The target is gamma-interferon-inducible lysosomal thiol reductase from Galerucinae.

Target sequence: MKGKAINFLVLFSCLWLSEQAQVKVSVYYEVLCPDSIDFISNQFHPTYKDLKDYIDVEFIPYGHASETNITGQWAFTCQHGPAECFGNAFHSCVLALNSDKIKTENFVYCSMSSSDPASLQIIEQCLDKADLVWKTIKNCYFSNEYVKYLIQNGEKTRAAENTSFIPTIVLNDKFSQENQDDALSDFRKLICKTLNYEPKECKEEGIKLILA

Starting minibinder: MSDIEERLREMEKYIEELDKKGMDYEEIKEAVERKFSKDDEKSQFLALMLFQEALARLARRAQ

In silico complex, binder last:
Amino acid sequence: MKGKAINFLVLFSCLWLSEQAQVKVSVYYEVLCPDSIDFISNQFHPTYKDLKDYIDVEFIPYGHASETNITGQWAFTCQHGPAECFGNAFHSCVLALNSDKIKTENFVYCSMSSSDPASLQIIEQCLDKADLVWKTIKNCYFSNEYVKYLIQNGEKTRAAENTSFIPTIVLNDKFSQENQDDALSDFRKLICKTLNYEPKECKEEGIKLILA
Amino acid sequence: MSDIEERLREMEKYIEELDKKGMDYEEIKEAVERKFSKDDEKSQFLALMLFQEALARLARRAQ
């Protein structure tokens, strides 16, 4: 009887450890958008470094791009010119072909925080730095495989409740203007508030709230 | 920048010429890649990026 109770306690402990609270964060962005660059570089990445165990990130590069079908073939127009379409395509390939969220976030940050996020040299360097395979992404572009990923991201962006401002930040698939404004001003605080300040990495934010 | 715009306009003219000859999309793409890229990876990426933009610009003019 006691041996069964011990085994039951071990199983119960494993269930508790496996039910970690997470916030799904969807970031709708454009590779050459200055506001997207600022958010990812100065708000998202610093927060993700500390809170990655509590964040399930989804990056959606497309923004206010558009697509046109020409006799069965797709062409894209991007808000910041053809270089942005190039950057969005490469980010889409990286995100679609790699399931490791830590590595793909490191890539997105490396690209977006660089001097030229859409340059081929920066993209190749950032793939190497993130331990991702350049040849896979090169083949995605040259084979036109990237086209279906850009179309999928356009569909996600159009289906989202409100993507009038890029970047758009959505928590747990539910858009609110309050969350959008809070994300752009203090994303770390928003995440900690959403997690009820339970992570130890949110203790500083909880102290600030009490002292305010 | 002016070099990119000049290259786009040249590419658009070439696409229109090939279309008038009855070439299909894959034939036109291959011809554009040959004419506008060198035998290096970076120039091939640029040619394909510009090809997508040239198609989009031609589509807007057709509307």

Every structure and binding outcome here was predicted from a modeled interface, and none was measured.

## Variant 1: Q52V

Binder Q52, in helix 3, hydrogen-bonded to the backbone of target W74. Q52V was predicted to make the design bind far worse. No reliable pose emerged, perhaps because valine's side chain cannot hydrogen-bond and suits a helix less well.

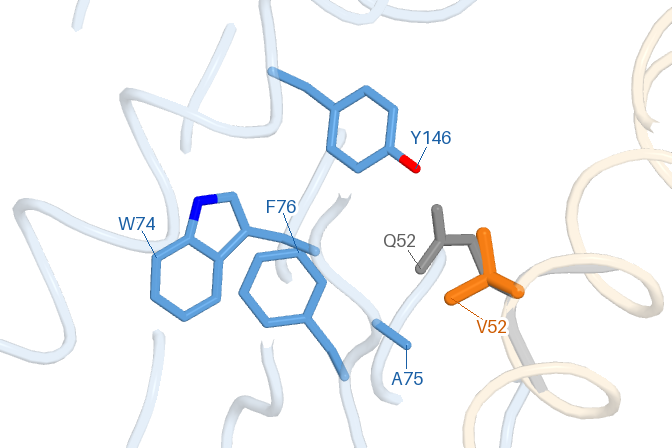
Q52V laid onto the earlier pose near target W74, A75 and F76, with the old side chain gray, the new one orange and target residues blue. The close-ups each come from a single predicted structure, whose polar contacts are dashed; the text goes by what most predictions agree on, which may be fewer bonds.

## Variant 2: L48I/Q52E/L55I

In helix 3, L48 rested on target Y141 and F142, Q52 bonded to the W74 backbone, and L55 lay against I70. For this variant, expected binding was far weaker than the starting design's. The pose was uncertain. Glutamate cannot donate a hydrogen bond and isoleucine branches close to the backbone, but these effects could not be separated.

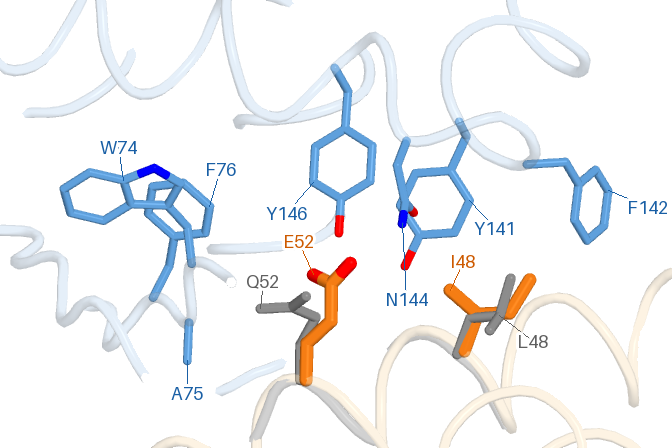
Q52E and L48I laid onto the earlier pose near target W74, Y141 and F142.

## Variant 3: E41Y

Binder E41, in helix 3, formed a salt bridge with target K138 and packed against it and F142. The model suggested that E41Y left affinity far lower than before. It gave no dependable pose, plausibly because tyrosine removed the charge pairing and added bulk.

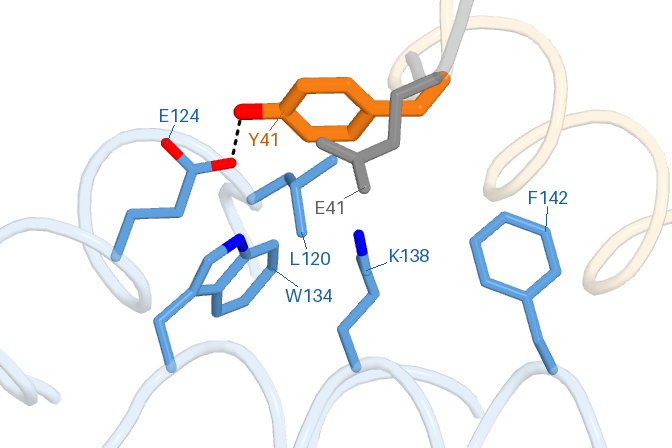
E41Y near target W134, K138 and F142.

## Variant 4: Q52N

This replacement shortened the binder side chain that reached the backbone of target W74. In the predictions, Q52N appeared to boost binding greatly, and it became the running best. N52 bonded to the backbone of target F76 instead. Alongside the valine and glutamate variants, this suggested that the site suited a neutral amide, with the shorter one fitting better.

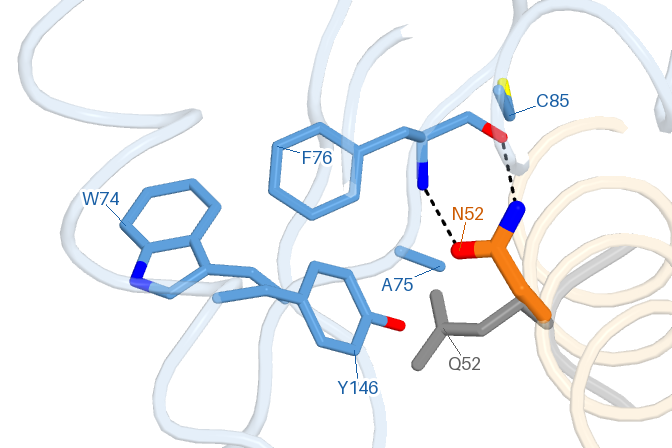
Q52N near target W74, A75 and F76.

## Variant 5: A62R

Binder A62, at the end of helix 3, had no steady contact with the target. For predicted binding, A62R was beneficial, and it joined N52 in the running best. R62 only grazed target I70, while binder A59 lost its packing on T68, so the contacts did not explain the gain.

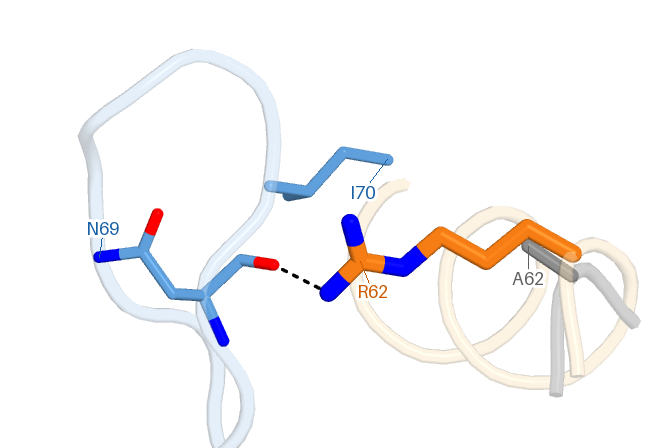
A62R near target N69 and I70.

## Variant 6: F45L

Binder F45, in helix 3, sat among target F86, F90, L120, W134, K138, Y141 and F142. F45L was predicted to make the design bind far worse. Leucine no longer reached F86 or K138, and the pose shifted. Binder E41 and K42 gained contacts, but Y25 and K29 lost their hydrogen bonds to target N144, and K29 its bond to the F142 backbone. The smaller side chain probably underfilled this largely aromatic pocket.

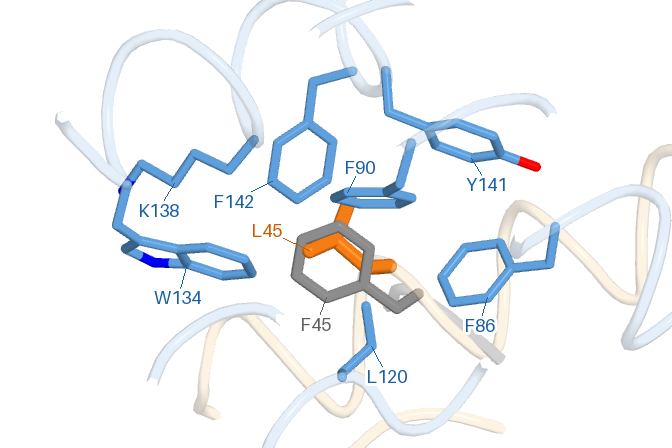
F45L among target F86, F90, W134, Y141 and F142.

## Variant 7: E41I/L48I/Q63E

Binder E41 paired with target K138, L48 lay on Y141 and F142, and the terminal Q63 brushed T68. Expected binding for this variant was far weaker than the running best's. No trustworthy pose was found. Losing the salt bridge was a plausible cause, as with E41Y, but L48I, shared with variant 2, was also suspect.

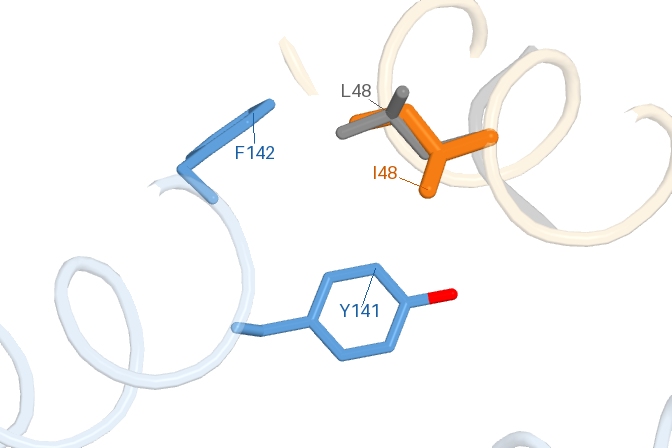
L48I near target Y141 and F142.

## Variant 8: Y25G/A56N/R62T

Y25, in binder helix 2, packed on target Q73 and hydrogen-bonded to N144. In helix 3, A56 lightly touched target T68, A75, F76 and T77, and R62 grazed I70. The model suggested that these replacements left affinity lower than before.

N56 gained hydrogen bonds to target T77 and the F76 backbone, G25 bonded through its backbone to T71 and Q73, and T62 still grazed I70. However, both binder hydrogen bonds to target N144 disappeared, as did binder M49's backbone bond with Y141. Those losses may have outweighed the gains, though no replacement was isolated.

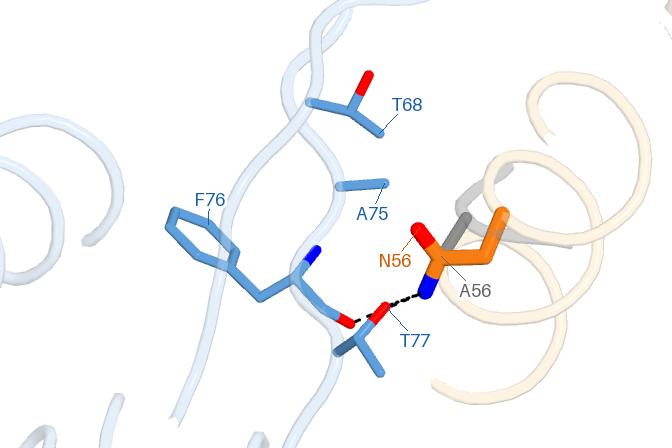
A56N near target T68, A75, F76 and T77.

## Variant 9: F45S

This replacement put serine in place of the binder ring enclosed by target F86, F90, W134 and their neighbors. In the predictions, F45S appeared to compromise binding severely. Unlike leucine, serine yielded no credible pose, consistent with a pocket that needed a large hydrophobic occupant.

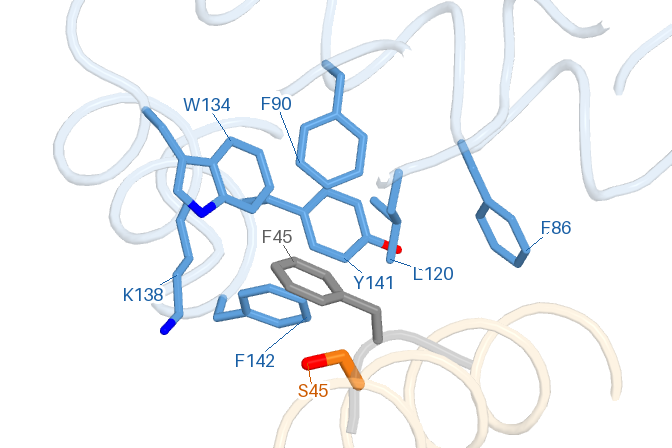
F45S among target F86, F90, W134, Y141 and F142.

## Variant 10: L55M

Binder L55 packed against I70 on a target strand. For predicted binding, L55M was very harmful. Methionine only skimmed I70 and A75, and binder N52 traded its bond to the F76 backbone for bonds to Y141 and Y146. Binder M49 lost its backbone bond with Y141, and E41 came near the like-charged target E124. Leucine's compact shape may have helped hold helix 3 in position.

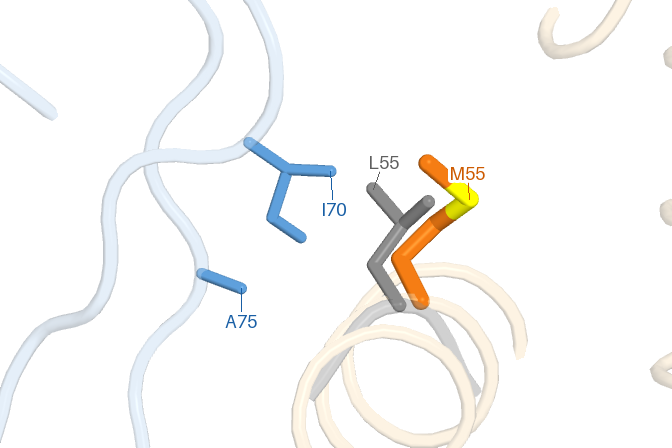
L55M near target I70 and A75.

## Variant 11: L8I/A59G/R62A

L8, in binder helix 1, had no steady target contact, while in helix 3 A59 packed on target I70 and R62 grazed it. Together, the replacements were predicted to make the design bind better, and all three were carried forward.

I8 and A62 made no steady contact, and G59 lightly touched target T68 and I70. Binder A56 now packed on target A75 and Q63 hydrogen-bonded to T68, although K29 packed less against N144. Smaller side chains may have let the helix end settle closer, but no single replacement could be credited.

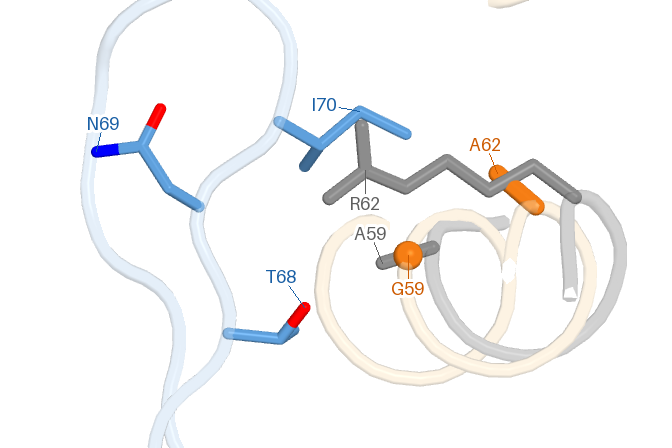
A59G and R62A near target T68, N69 and I70.

## Variant 12: F45L

In the new running best, binder F45 occupied the same aromatic target pocket. For this F45L variant, expected binding was far weaker than the running best's. Leucine again missed target F86 and K138, the pose moved, and helix 2 lost its bonds to N144 and F142. A new salt bridge from binder K42 to target E124 apparently could not make up for the missing ring.

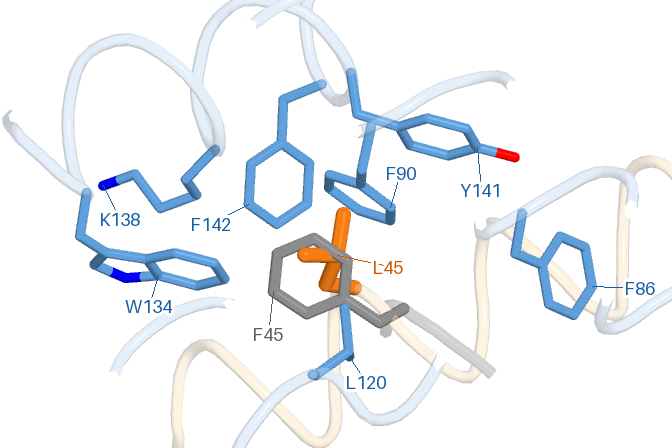
F45L among target F86, F90, K138, Y141 and F142.

## Variant 13: E53D

Binder E53, in helix 3, packed on target P82. The model suggested that E53D left affinity lower than before. Aspartate still touched P82, and binder R60 gained packing on T77, so the contacts offered no explanation. Aspartate's weaker preference for helices may have contributed.

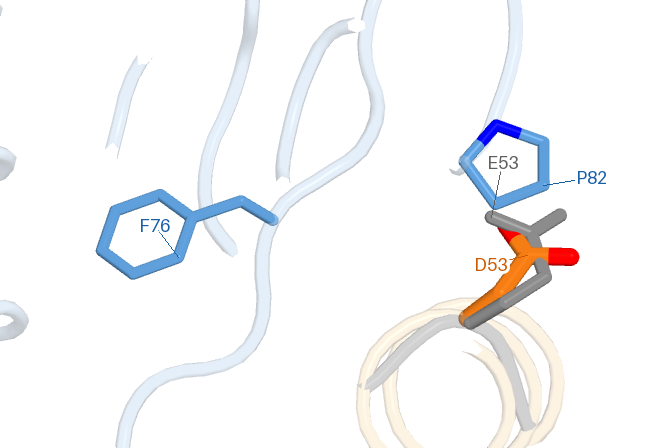
E53D near target F76 and P82.

## Variant 14: L58I

Binder L58, in helix 3, made only glancing contact with target I70. In the predictions, L58I appeared to be about neutral, and it was not kept. I58 had no steady contact, and binder Q63 lost its bond to target T68, suggesting that neither interaction mattered much.

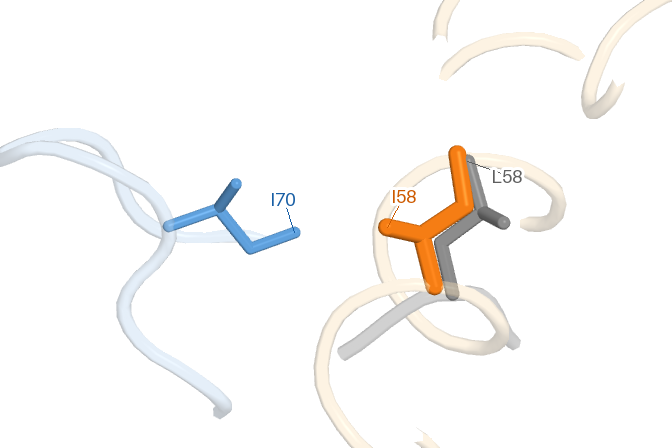
L58I near target I70.

## Variant 15: Y25E/L48E/M49E

Binder Y25 contacted target Q73 and N144, and L48 covered Y141 and F142. M49, in helix 3, packed on target P82, A83 and F86 and shared a backbone hydrogen bond with Y141. For predicted binding, the three glutamates were very harmful. No convincing pose remained. Putting charges against largely nonpolar surfaces was probably costly, though each replacement's share was unknown.

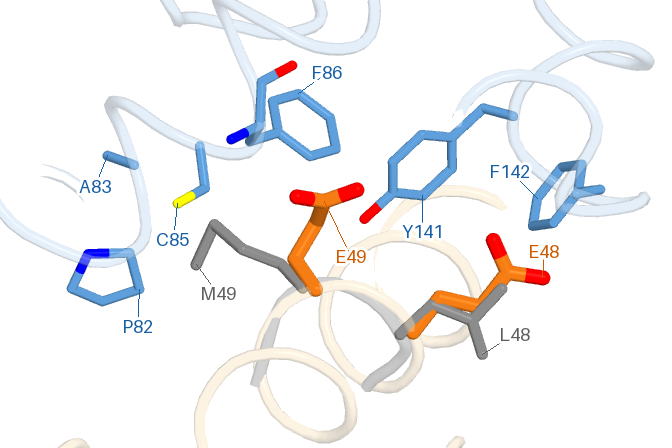
M49E and L48E laid onto the earlier pose near target P82, F86, Y141 and F142.

## Variant 16: Q63M

The binder's terminal Q63 hydrogen-bonded to target T68. Q63M was predicted to make the design bind about the same, and it was not kept. Methionine merely brushed T68, again suggesting that this bond was dispensable.

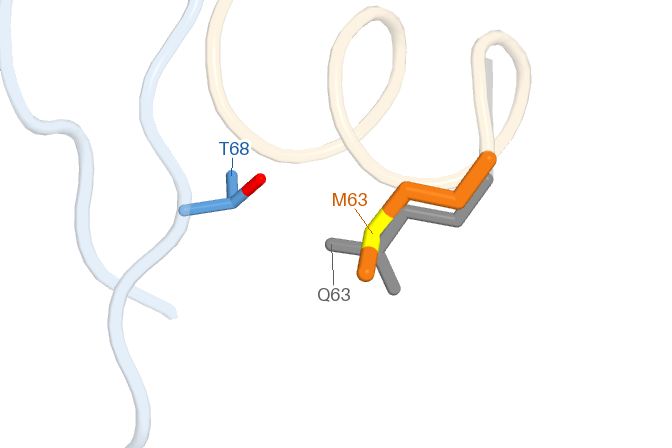
Q63M near target T68.

## What the predictions favored

The best design overall was variant 11, which carried L8I/Q52N/A59G relative to the start. It had a confidently modeled interface and far stronger predicted binding than the starting design.

Final minibinder: MSDIEERIREMEKYIEELDKKGMDYEEIKEAVERKFSKDDEKSQFLALMLFNEALARLGRRAQ

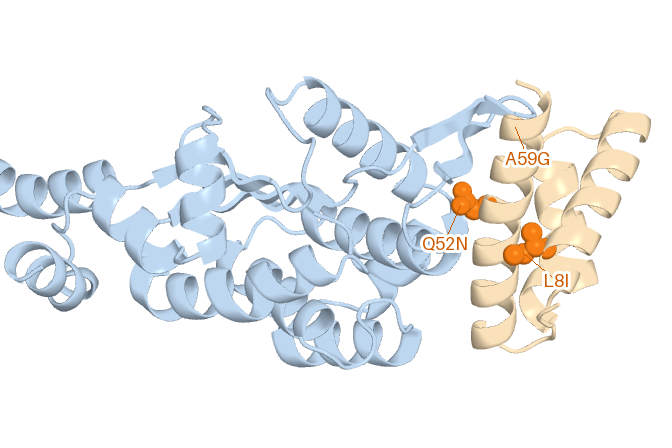
The final complex, with the target pale blue, the binder pale orange and side chains that differ from the start as orange spheres.

The predictions favored an interface built on binder helix 3, with F45 filling the pocket around target F86, F90, W134, Y141 and F142. They favored asparagine at 52 for the target F76 backbone, glutamate at 41 opposite K138, leucine at 55 against I70, and glutamate over aspartate at 53 beside P82. The better designs also kept hydrophobic L48 and M49 on the target's nonpolar surface and Y25 and K29 bonded to target N144, although none of these was replaced alone. Binder positions 58 and 63 tolerated the replacements tried, and small residues at 59 and 62 were favored only as part of a combined change.

The predictions argued against shrinking binder F45, putting valine at 52, methionine at 55 or tyrosine at 41, and, less directly, placing charges at 48 and 49. New polar contacts did not rescue variants that disturbed the central packing or lost the bonds to target N144.